How can a nanobody cover a largely hydrophobic patch of strands and helix while satisfying the polar groups along its rim? That is the problem posed by this site on the Holliday junction resolvase from Candidatus Marsarchaeota.

Target: MVNANKASRRKGWGYRKKKNPKNRNYVRGRAREYRVIRRLLKEGAVWVVRSYASHGPIDITAVFPDRVRLIQVKKEYLPPKERRELEGLALSFSAQNIQVEVWLSKNGRFQIEVIKPPRNS

Starting nanobody: DVQLVESGGGLVQAGGSLRLSCAASGFTSRDSIDYWGRQAPGKGREWVSGIDLAIGEIAYAKSVKGRFTISRDNAKNTLYLQMNNLKPEDTALYYCARLNLGSKIKIYWGQGTQVTVSS

Predicted complex (target, then binder):
């Protein structure tokens, strides 16, 4: 078995190499994402990638043998504007083995939703 | 935009080697993943190997680890897949892809190059 766990650390300069006065919030955000990564690896992901710049709506890309999952990790809510953005992405990938998902963190657990393309135009 | 063109496929005997190339034109974003996938006749797509362009980290599917090597020539904007010890089950259409994970998420596909491994 390939050790896919390497992928969880390759975004950027090393998760904790540089200190920032807001490190506590940064550490919590990273911890949440690491929990998502660990779960994806347990589910059979062969490669899990964190977004480098975090400018787009996708936080984590998980590669499985037969598909790719594009994941936004949110605390509690998915605002309507962000939902529409994810639906647009789902539409652009609808003919491919690519899934768009949101993982909502509530009470230490994740509620996971696969985002569907908008029903009609 | 980005265009991807694969080459290097062909017919080879089991145990042989091939080197695939994927020449890319257009912008290269640091927040991108280059990868190889394949599709055998009558089967779904299978991810083979990828490289994270930001940090150069590489991953392989279990079925090819130790036999295949992904690499990239940044100056030529070209992705490679060195395939050694080929097996009949490696027969497939091989394609490269670039997944841009930046502010405008998009995936680009090559047309594919056929690899056929005979016994």
């Amino acid at each position: 078995m390939v050790n896919a766990n390497k992928a969880s650390r390759r975004k950027g300069w090393g998760y904790r190499k540089k200190k920032n006065p807001k490190n506590r919030n940064y550490v919590r955000g990273r911890a949440r994402e690491y929990r998502v990564i660990r779960r994806l690896l347990k589910e059979g992901a062969v490669w899990v990638v964190r977004s480098y710049a975090s400018h787009g709506p996708i936080d984590i890309t998980a590669v499985f043998p037969d598909r790719v999952r594009l994941i936004q990790v949110k605390k509690e809510y998915l605002p309507p504007k962000e939902r529409r953005e994810l639906e647009g992405l789902a539409l652009s990938f609808s003919a491919q083995n690519i899934q768009v998902e949101v993982w909502l963190s509530k009470n230490g657990r994740f509620q996971i939703e696969v985002i569907k393309p908008p029903r009609n135009s | 935009d980005v265009q991807l063109v694969e080459s290097g496929g062909g017919l080879v005997q089991a145990g042989g080697s091939l080197r695939l190339s994927c020449a890319a034109s257009g912008f290269t974003s640091r927040d991108s993943i280059d990868y190889w996938g394949r599709q055998a006749p009558g089967k779904g797509r299978e991810w083979v190997s990828g490289i994270d362009l930001a940090i150069g980290e590489i991953a392989y599917a279990k079925s090819v680890k130790g036999r295949f090597t992904i690499s990239r020539d940044n100056a030529k904007n070209t992705l490679y897949l060195q395939m050694n010890n080929l097996k009949p089950e490696d027969t497939a259409l091989y394609y490269c892809a670039r997944l841009n994970l930046g502010s405008k998420i998009k995936i680009y596909w090559g047309q594919g190059t056929q690899v056929t491994v005979s016994s």

All structures and outcomes come from prediction, with nothing measured in a laboratory. Numbering is sequential along each chain. Each trial edits the working design, the best binder so far, and only improvements are carried forward.

## Trial 1: Neighbors in CDR2

Problem: Binder Gly50 and Ile51 only graze target Trp47. What does Gly50Tyr/Ile51Leu do?

Solution: Predicted affinity decreases sharply, and no reliable pose emerges. Tyrosine may not fit where glycine sat, though either edit could be responsible.

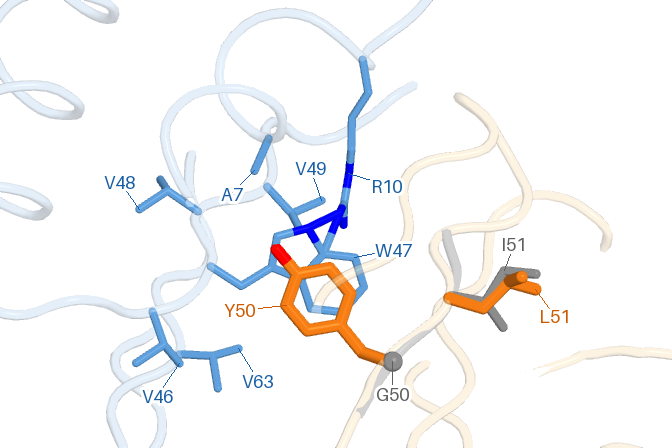
Gly50Tyr/Ile51Leu overlaid on the earlier pose, with old side chains gray, new ones orange and target residues, including Trp47 and Val49, blue. Throughout, dashed lines are the polar contacts of just the one model drawn; the text counts only contacts that most of the models share.

## Trial 2: Charge and an amide

Problem: Binder Gly50 brushes target Trp47, and Ser103 in CDR3 brushes target His55 and Gly56. How does Gly50Lys/Ser103Asn fare?

Solution: It badly underperforms in silico, and its placement is uncertain. Crowding at position 50 could explain both trials, but neither isolates it.

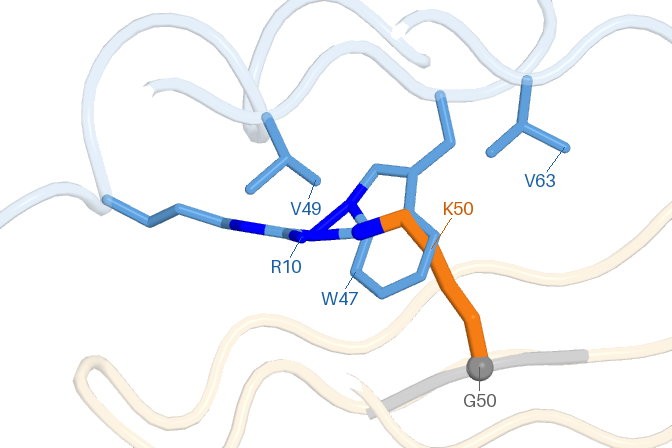
Gly50Lys overlaid on the earlier pose, near target Trp47, Val49 and Val63.

## Trial 3: A ring in CDR1

Problem: Binder Asp31 rests against target Tyr52 and hydrogen-bonds to its backbone. Does Asp31Tyr matter?

Solution: Computed binding holds steady. In a shifted pose, tyrosine keeps the packing without the hydrogen bond, suggesting that this bond is dispensable.

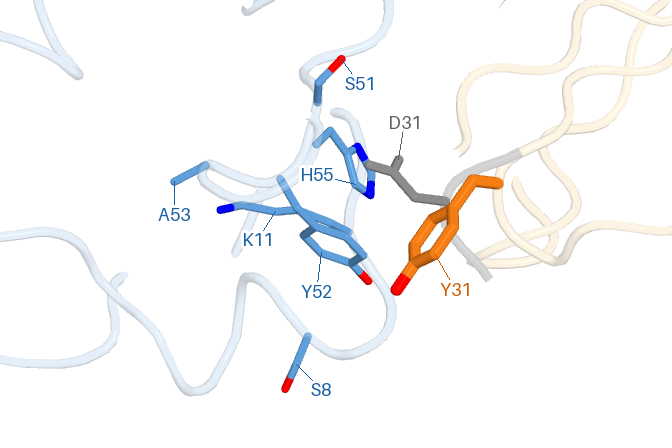
Asp31Tyr beside target Ser51, Tyr52 and Ala53.

## Trial 4: A ring in CDR2

Problem: Binder Asp52 lies against target Trp47. What follows from Asp52Tyr?

Solution: Predicted affinity increases greatly, and the edit is kept. The new tyrosine contacts target Trp47, Val49 and Tyr52, hydrogen-bonding to the last one's backbone. The pose shifts: binder Glu57 gains packing and a hydrogen bond with target Trp47, while binder Ile33 leaves target Val49. A ring probably suits this greasy surface better than a carboxylate, which is costly to strip of water.

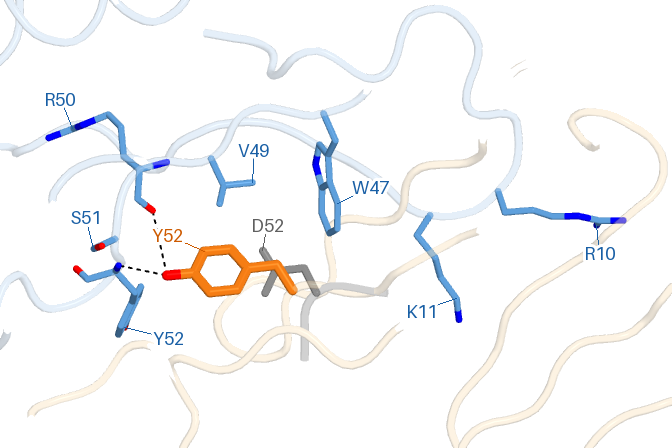
Asp52Tyr with target Trp47, Val49 and Tyr52.

## Trial 5: Size in CDR3

Problem: Binder Ile105 nestles among target Pro57, Ile58, Leu89 and Phe93. How does Ile105Trp compare?

Solution: Computed binding goes down steeply. Tryptophan retains only Ile58, and the shifted binder loses hydrogen bonds to target Pro65 and Trp47. The indole seems too large for this pocket.

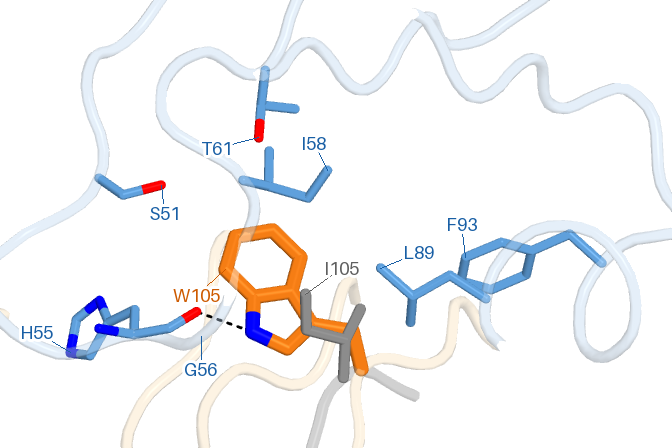
Ile105Trp with target Ile58, Leu89 and Phe93.

## Trial 6: Branching at position 52

Problem: Binder Tyr52 spans target Trp47, Val49 and Tyr52. What happens with Tyr52Val?

Solution: The variant underperforms heavily in silico. Valine touches the same residues but cannot hydrogen-bond to the target Tyr52 backbone. The pose shifts, also breaking the backbone bond between binder Trp47 and target Pro65. Hydrophobic contact alone appears insufficient.

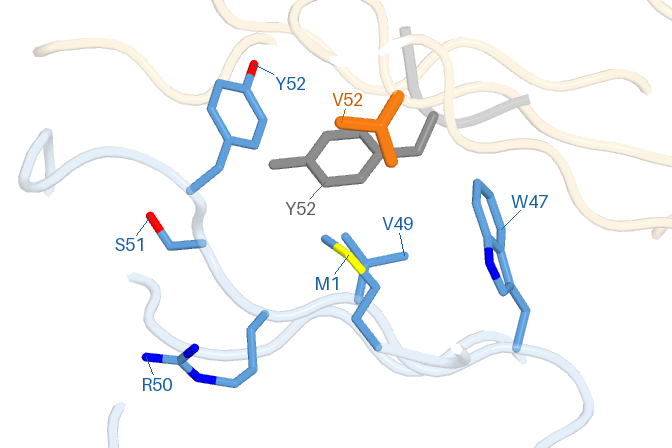
Tyr52Val against target Trp47, Val49 and Tyr52.

## Trial 7: Two tryptophans

Problem: Binder Gly50 skims target Trp47, while Glu57 hydrogen-bonds to it and lies against both it and target Trp13. What does Gly50Trp/Glu57Trp bring?

Solution: A large decrease in predicted affinity. The binder docks differently, with its Trp50 on target Val63 and its Trp57 on target Val46 and Pro65. The earlier arrangement probably cannot hold the added bulk.

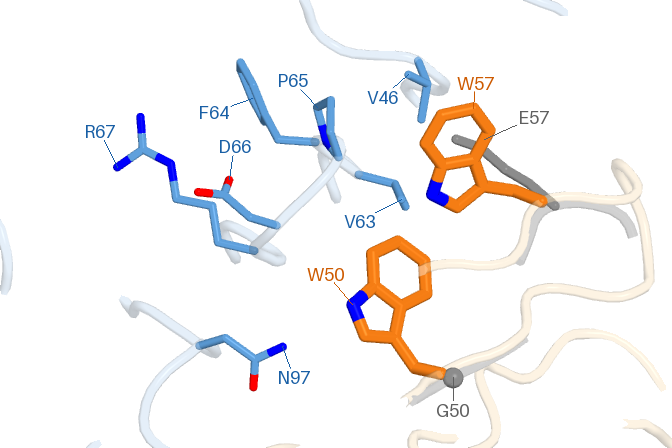
Gly50Trp/Glu57Trp near target Val46, Val63 and Pro65, with the old binder overlaid on the new pose.

## Trial 8: Edits in two loops

Problem: Binder Glu57 contacts target Trp13 and Trp47, and Ile107 in CDR3 contacts target Phe93 and Ile98. Where does Glu57Tyr/Ile107Asn rank?

Solution: Far lower in computed binding. Without a trustworthy pose, contacts cannot say which edit is responsible.

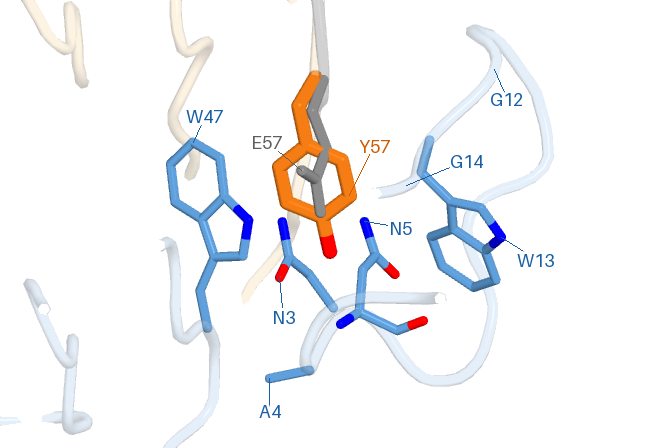
Glu57Tyr overlaid on the earlier pose, near target Trp13 and Trp47.

## Trial 9: Two phenylalanines

Problem: Binder Tyr52 hydrogen-bonds to the target backbone, while Leu101 in CDR3 grazes target Thr61 and Leu70. What about Tyr52Phe/Leu101Phe?

Solution: Predicted affinity decreases greatly. In a shifted pose, binder Phe52 keeps target Trp47 and Val49 but loses both packing and hydrogen bonding with target Tyr52. Binder Phe101 makes only glancing contact. The missing hydroxyl is a plausible cause, consistent with Tyr52Val, though the edits are not separated.

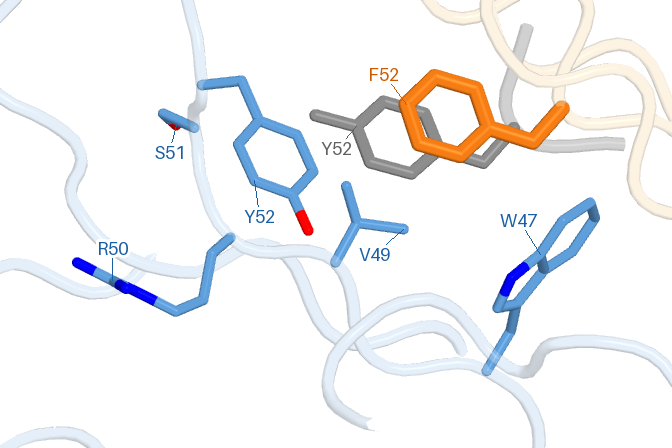
Tyr52Phe with target Trp47, Val49 and Tyr52.

## Trial 10: Histidine in CDR2

Problem: Binder Ala59 sits against target Trp47. Which way does Ala59His go?

Solution: Computed binding goes down, even though histidine keeps that contact and adds packing and a hydrogen bond at target Val46, the bond reaching its backbone. The contacts do not explain the loss.

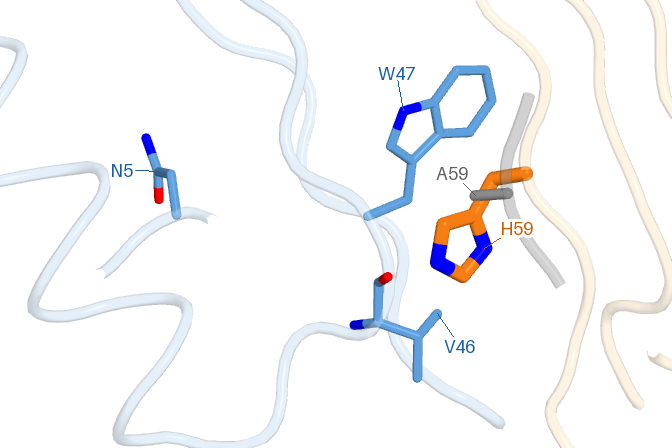
Ala59His beside target Val46 and Trp47.

## Trial 11: Methionine in CDR1

Problem: Binder Ile33 touches target Trp47 and Thr61. How does Ile33Met perform?

Solution: It underperforms in silico. Methionine additionally reaches target Val49, but the two Tyr52 residues, binder and target, stop packing together, and binder Glu57 loses its hydrogen bond. The longer chain may unsettle its neighbors.

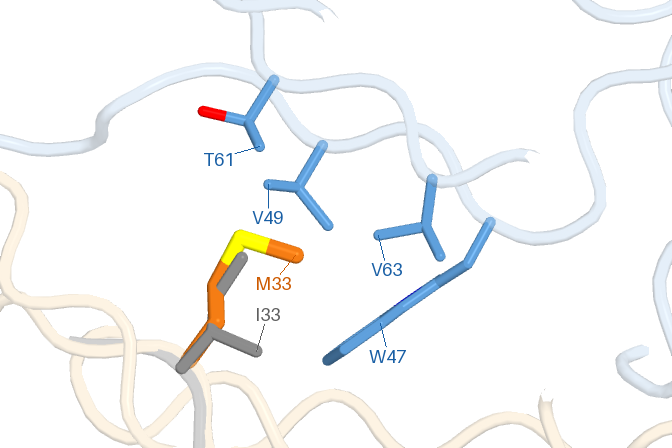
Ile33Met among target Trp47, Val49 and Thr61.

## Trial 12: One carbon fewer

Problem: Binder Ile105 occupies the pocket of target Pro57, Ile58, Leu89 and Phe93. What does Ile105Val change?

Solution: Predicted affinity increases, and the edit joins the working design. Valine keeps the same partners, so the contacts offer no clear cause; it may fit with less strain.

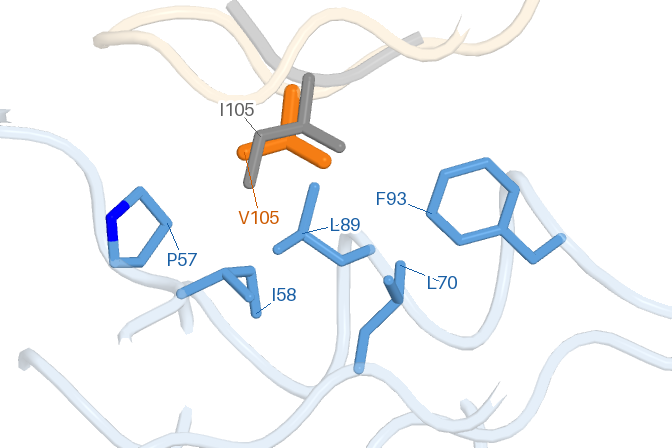
Ile105Val among target Pro57, Ile58, Leu89 and Phe93.

## Trial 13: Two polar side chains

Problem: Binder Ile55 in CDR2 leans on target Tyr52, and binder Ile107 on target Phe93 and Ile98. How does Ile55Thr/Ile107Asn fare?

Solution: Computed binding goes up, and both edits stay. Threonine scarcely reaches target Tyr52, while asparagine keeps its predecessor's packing and hydrogen-bonds to target Gln96. Binder Trp109 loses its own bond to Gln96, and binder Asp31 its bond to the target backbone. The new bond may help, but neither edit can be credited alone. Asparagine's acceptability here points suspicion at Glu57Tyr in trial 8.

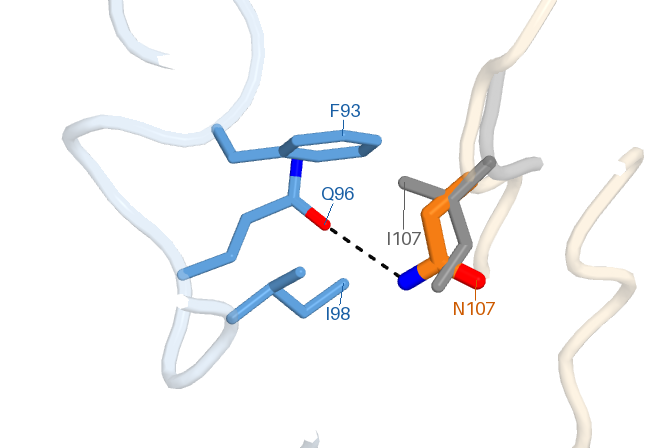
Ile107Asn with target Phe93, Gln96 and Ile98.

## Trial 14: Moving a charge

Problem: Binder Asp31 now only skirts target Ser51, Tyr52 and Ala53, and Asn100 in CDR3 has no lasting target contact. What does Asp31Tyr/Asn100Asp do?

Solution: Predicted affinity is about unchanged. Tyrosine meets target Ala53, while aspartate stays unengaged. Binder Tyr52 switches its hydrogen bond to the target Ser51 backbone, and packing against target Tyr52 is lost. Gains and losses may cancel.

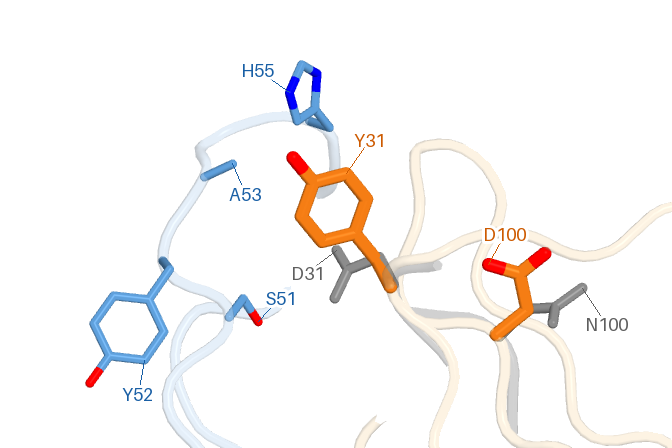
Asp31Tyr/Asn100Asp with target Ser51, Tyr52 and Ala53.

## Trial 15: Redistributing bulk

Problem: Binder Ile33 and Ala59 both touch target Trp47, and Ile33 also meets target Thr61. What comes of Ile33Val/Ala59Leu?

Solution: The pair underperforms by a wide margin in silico. Valine loses Thr61, and leucine gains target Val46 while binder Trp47 loses it. Either edit could matter; as with histidine, position 59 may resist enlargement.

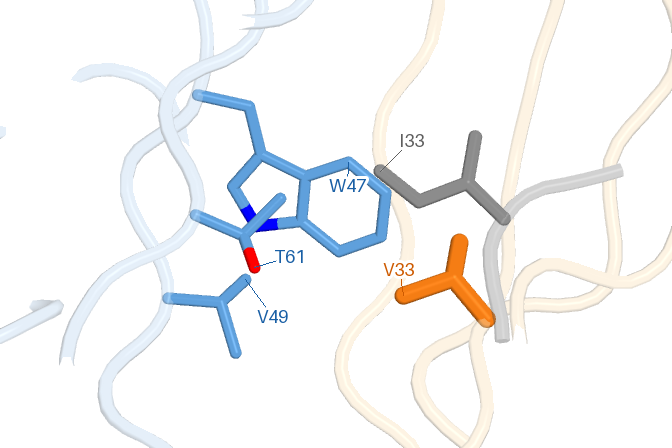
Ile33Val near target Trp47, Val49 and Thr61.

## Trial 16: Isoleucine in CDR1

Problem: Binder Thr28 has no consistent target partner. Does Thr28Ile alter anything?

Solution: Computed binding stays level, probably because isoleucine also remains outside the interface.

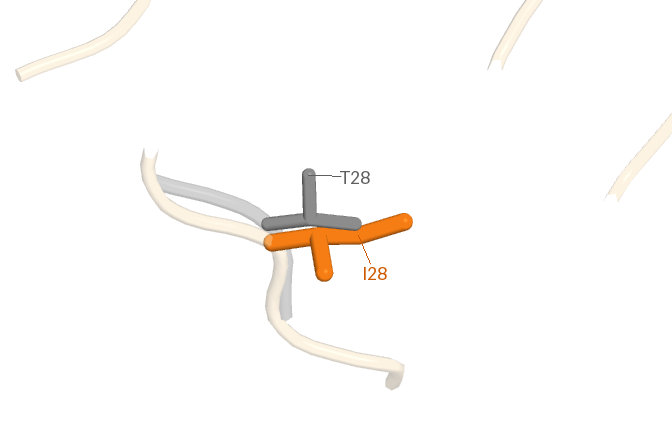
Thr28Ile, with no target residue close enough to draw.

## Trial 17: Histidine in CDR3

Problem: Binder Leu99 lightly touches target Thr61, Val68, Leu70 and Phe93. What is the effect of Leu99His?

Solution: Predicted affinity decreases sharply. Histidine presses against target Leu70 and Phe93, likely burying polar nitrogens without hydrogen-bond partners.

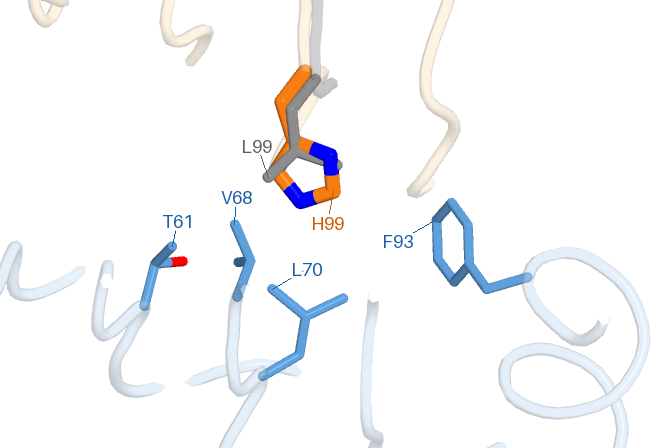
Leu99His among target Thr61, Val68, Leu70 and Phe93.

## What this target wants

The best design is that of trial 13, carrying Asp52Tyr/Ile55Thr/Ile105Val/Ile107Asn. It far outperforms the start in silico, and its interface is confidently predicted.

Final nanobody: DVQLVESGGGLVQAGGSLRLSCAASGFTSRDSIDYWGRQAPGKGREWVSGIYLATGEIAYAKSVKGRFTISRDNAKNTLYLQMNNLKPEDTALYYCARLNLGSKVKNYWGQGTQVTVSS

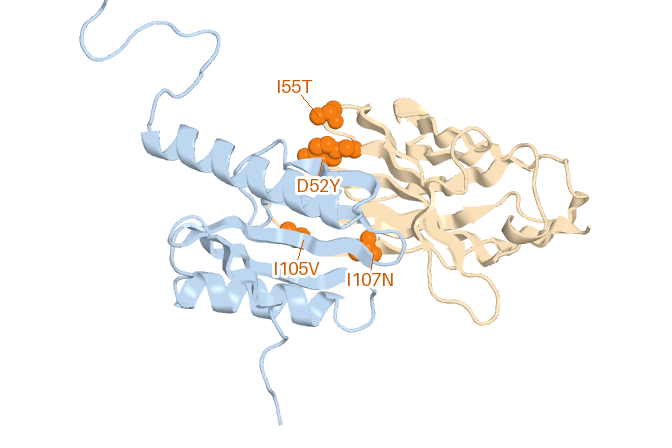
The final complex, with the target pale blue, the binder pale orange and side chains that differ from the start as orange spheres.

The predictions favor surrounding target Trp47 with binder Ile33, Trp47, Tyr52, Glu57 and Ala59. Binder position 52 does best with tyrosine, which offers a ring for packing and a hydroxyl for the target backbone. Binder Glu57 adds a hydrogen bond to target Trp47, and the framework's Trp47 makes a backbone bond to target Pro65.

In CDR3, they favor a compact hydrophobe at 105, with valine ahead of isoleucine, and leucine over histidine at 99. Asparagine at 107, tested favorably alongside Thr55, reaches the polar target Gln96.

They disfavor tryptophan at 105, methionine at 33 and, judging partly from paired edits, replacing binder Tyr52 or Glu57 or enlarging Gly50 or Ala59. Added contacts alone do not ensure higher predicted affinity; size and polarity apparently need to match each spot.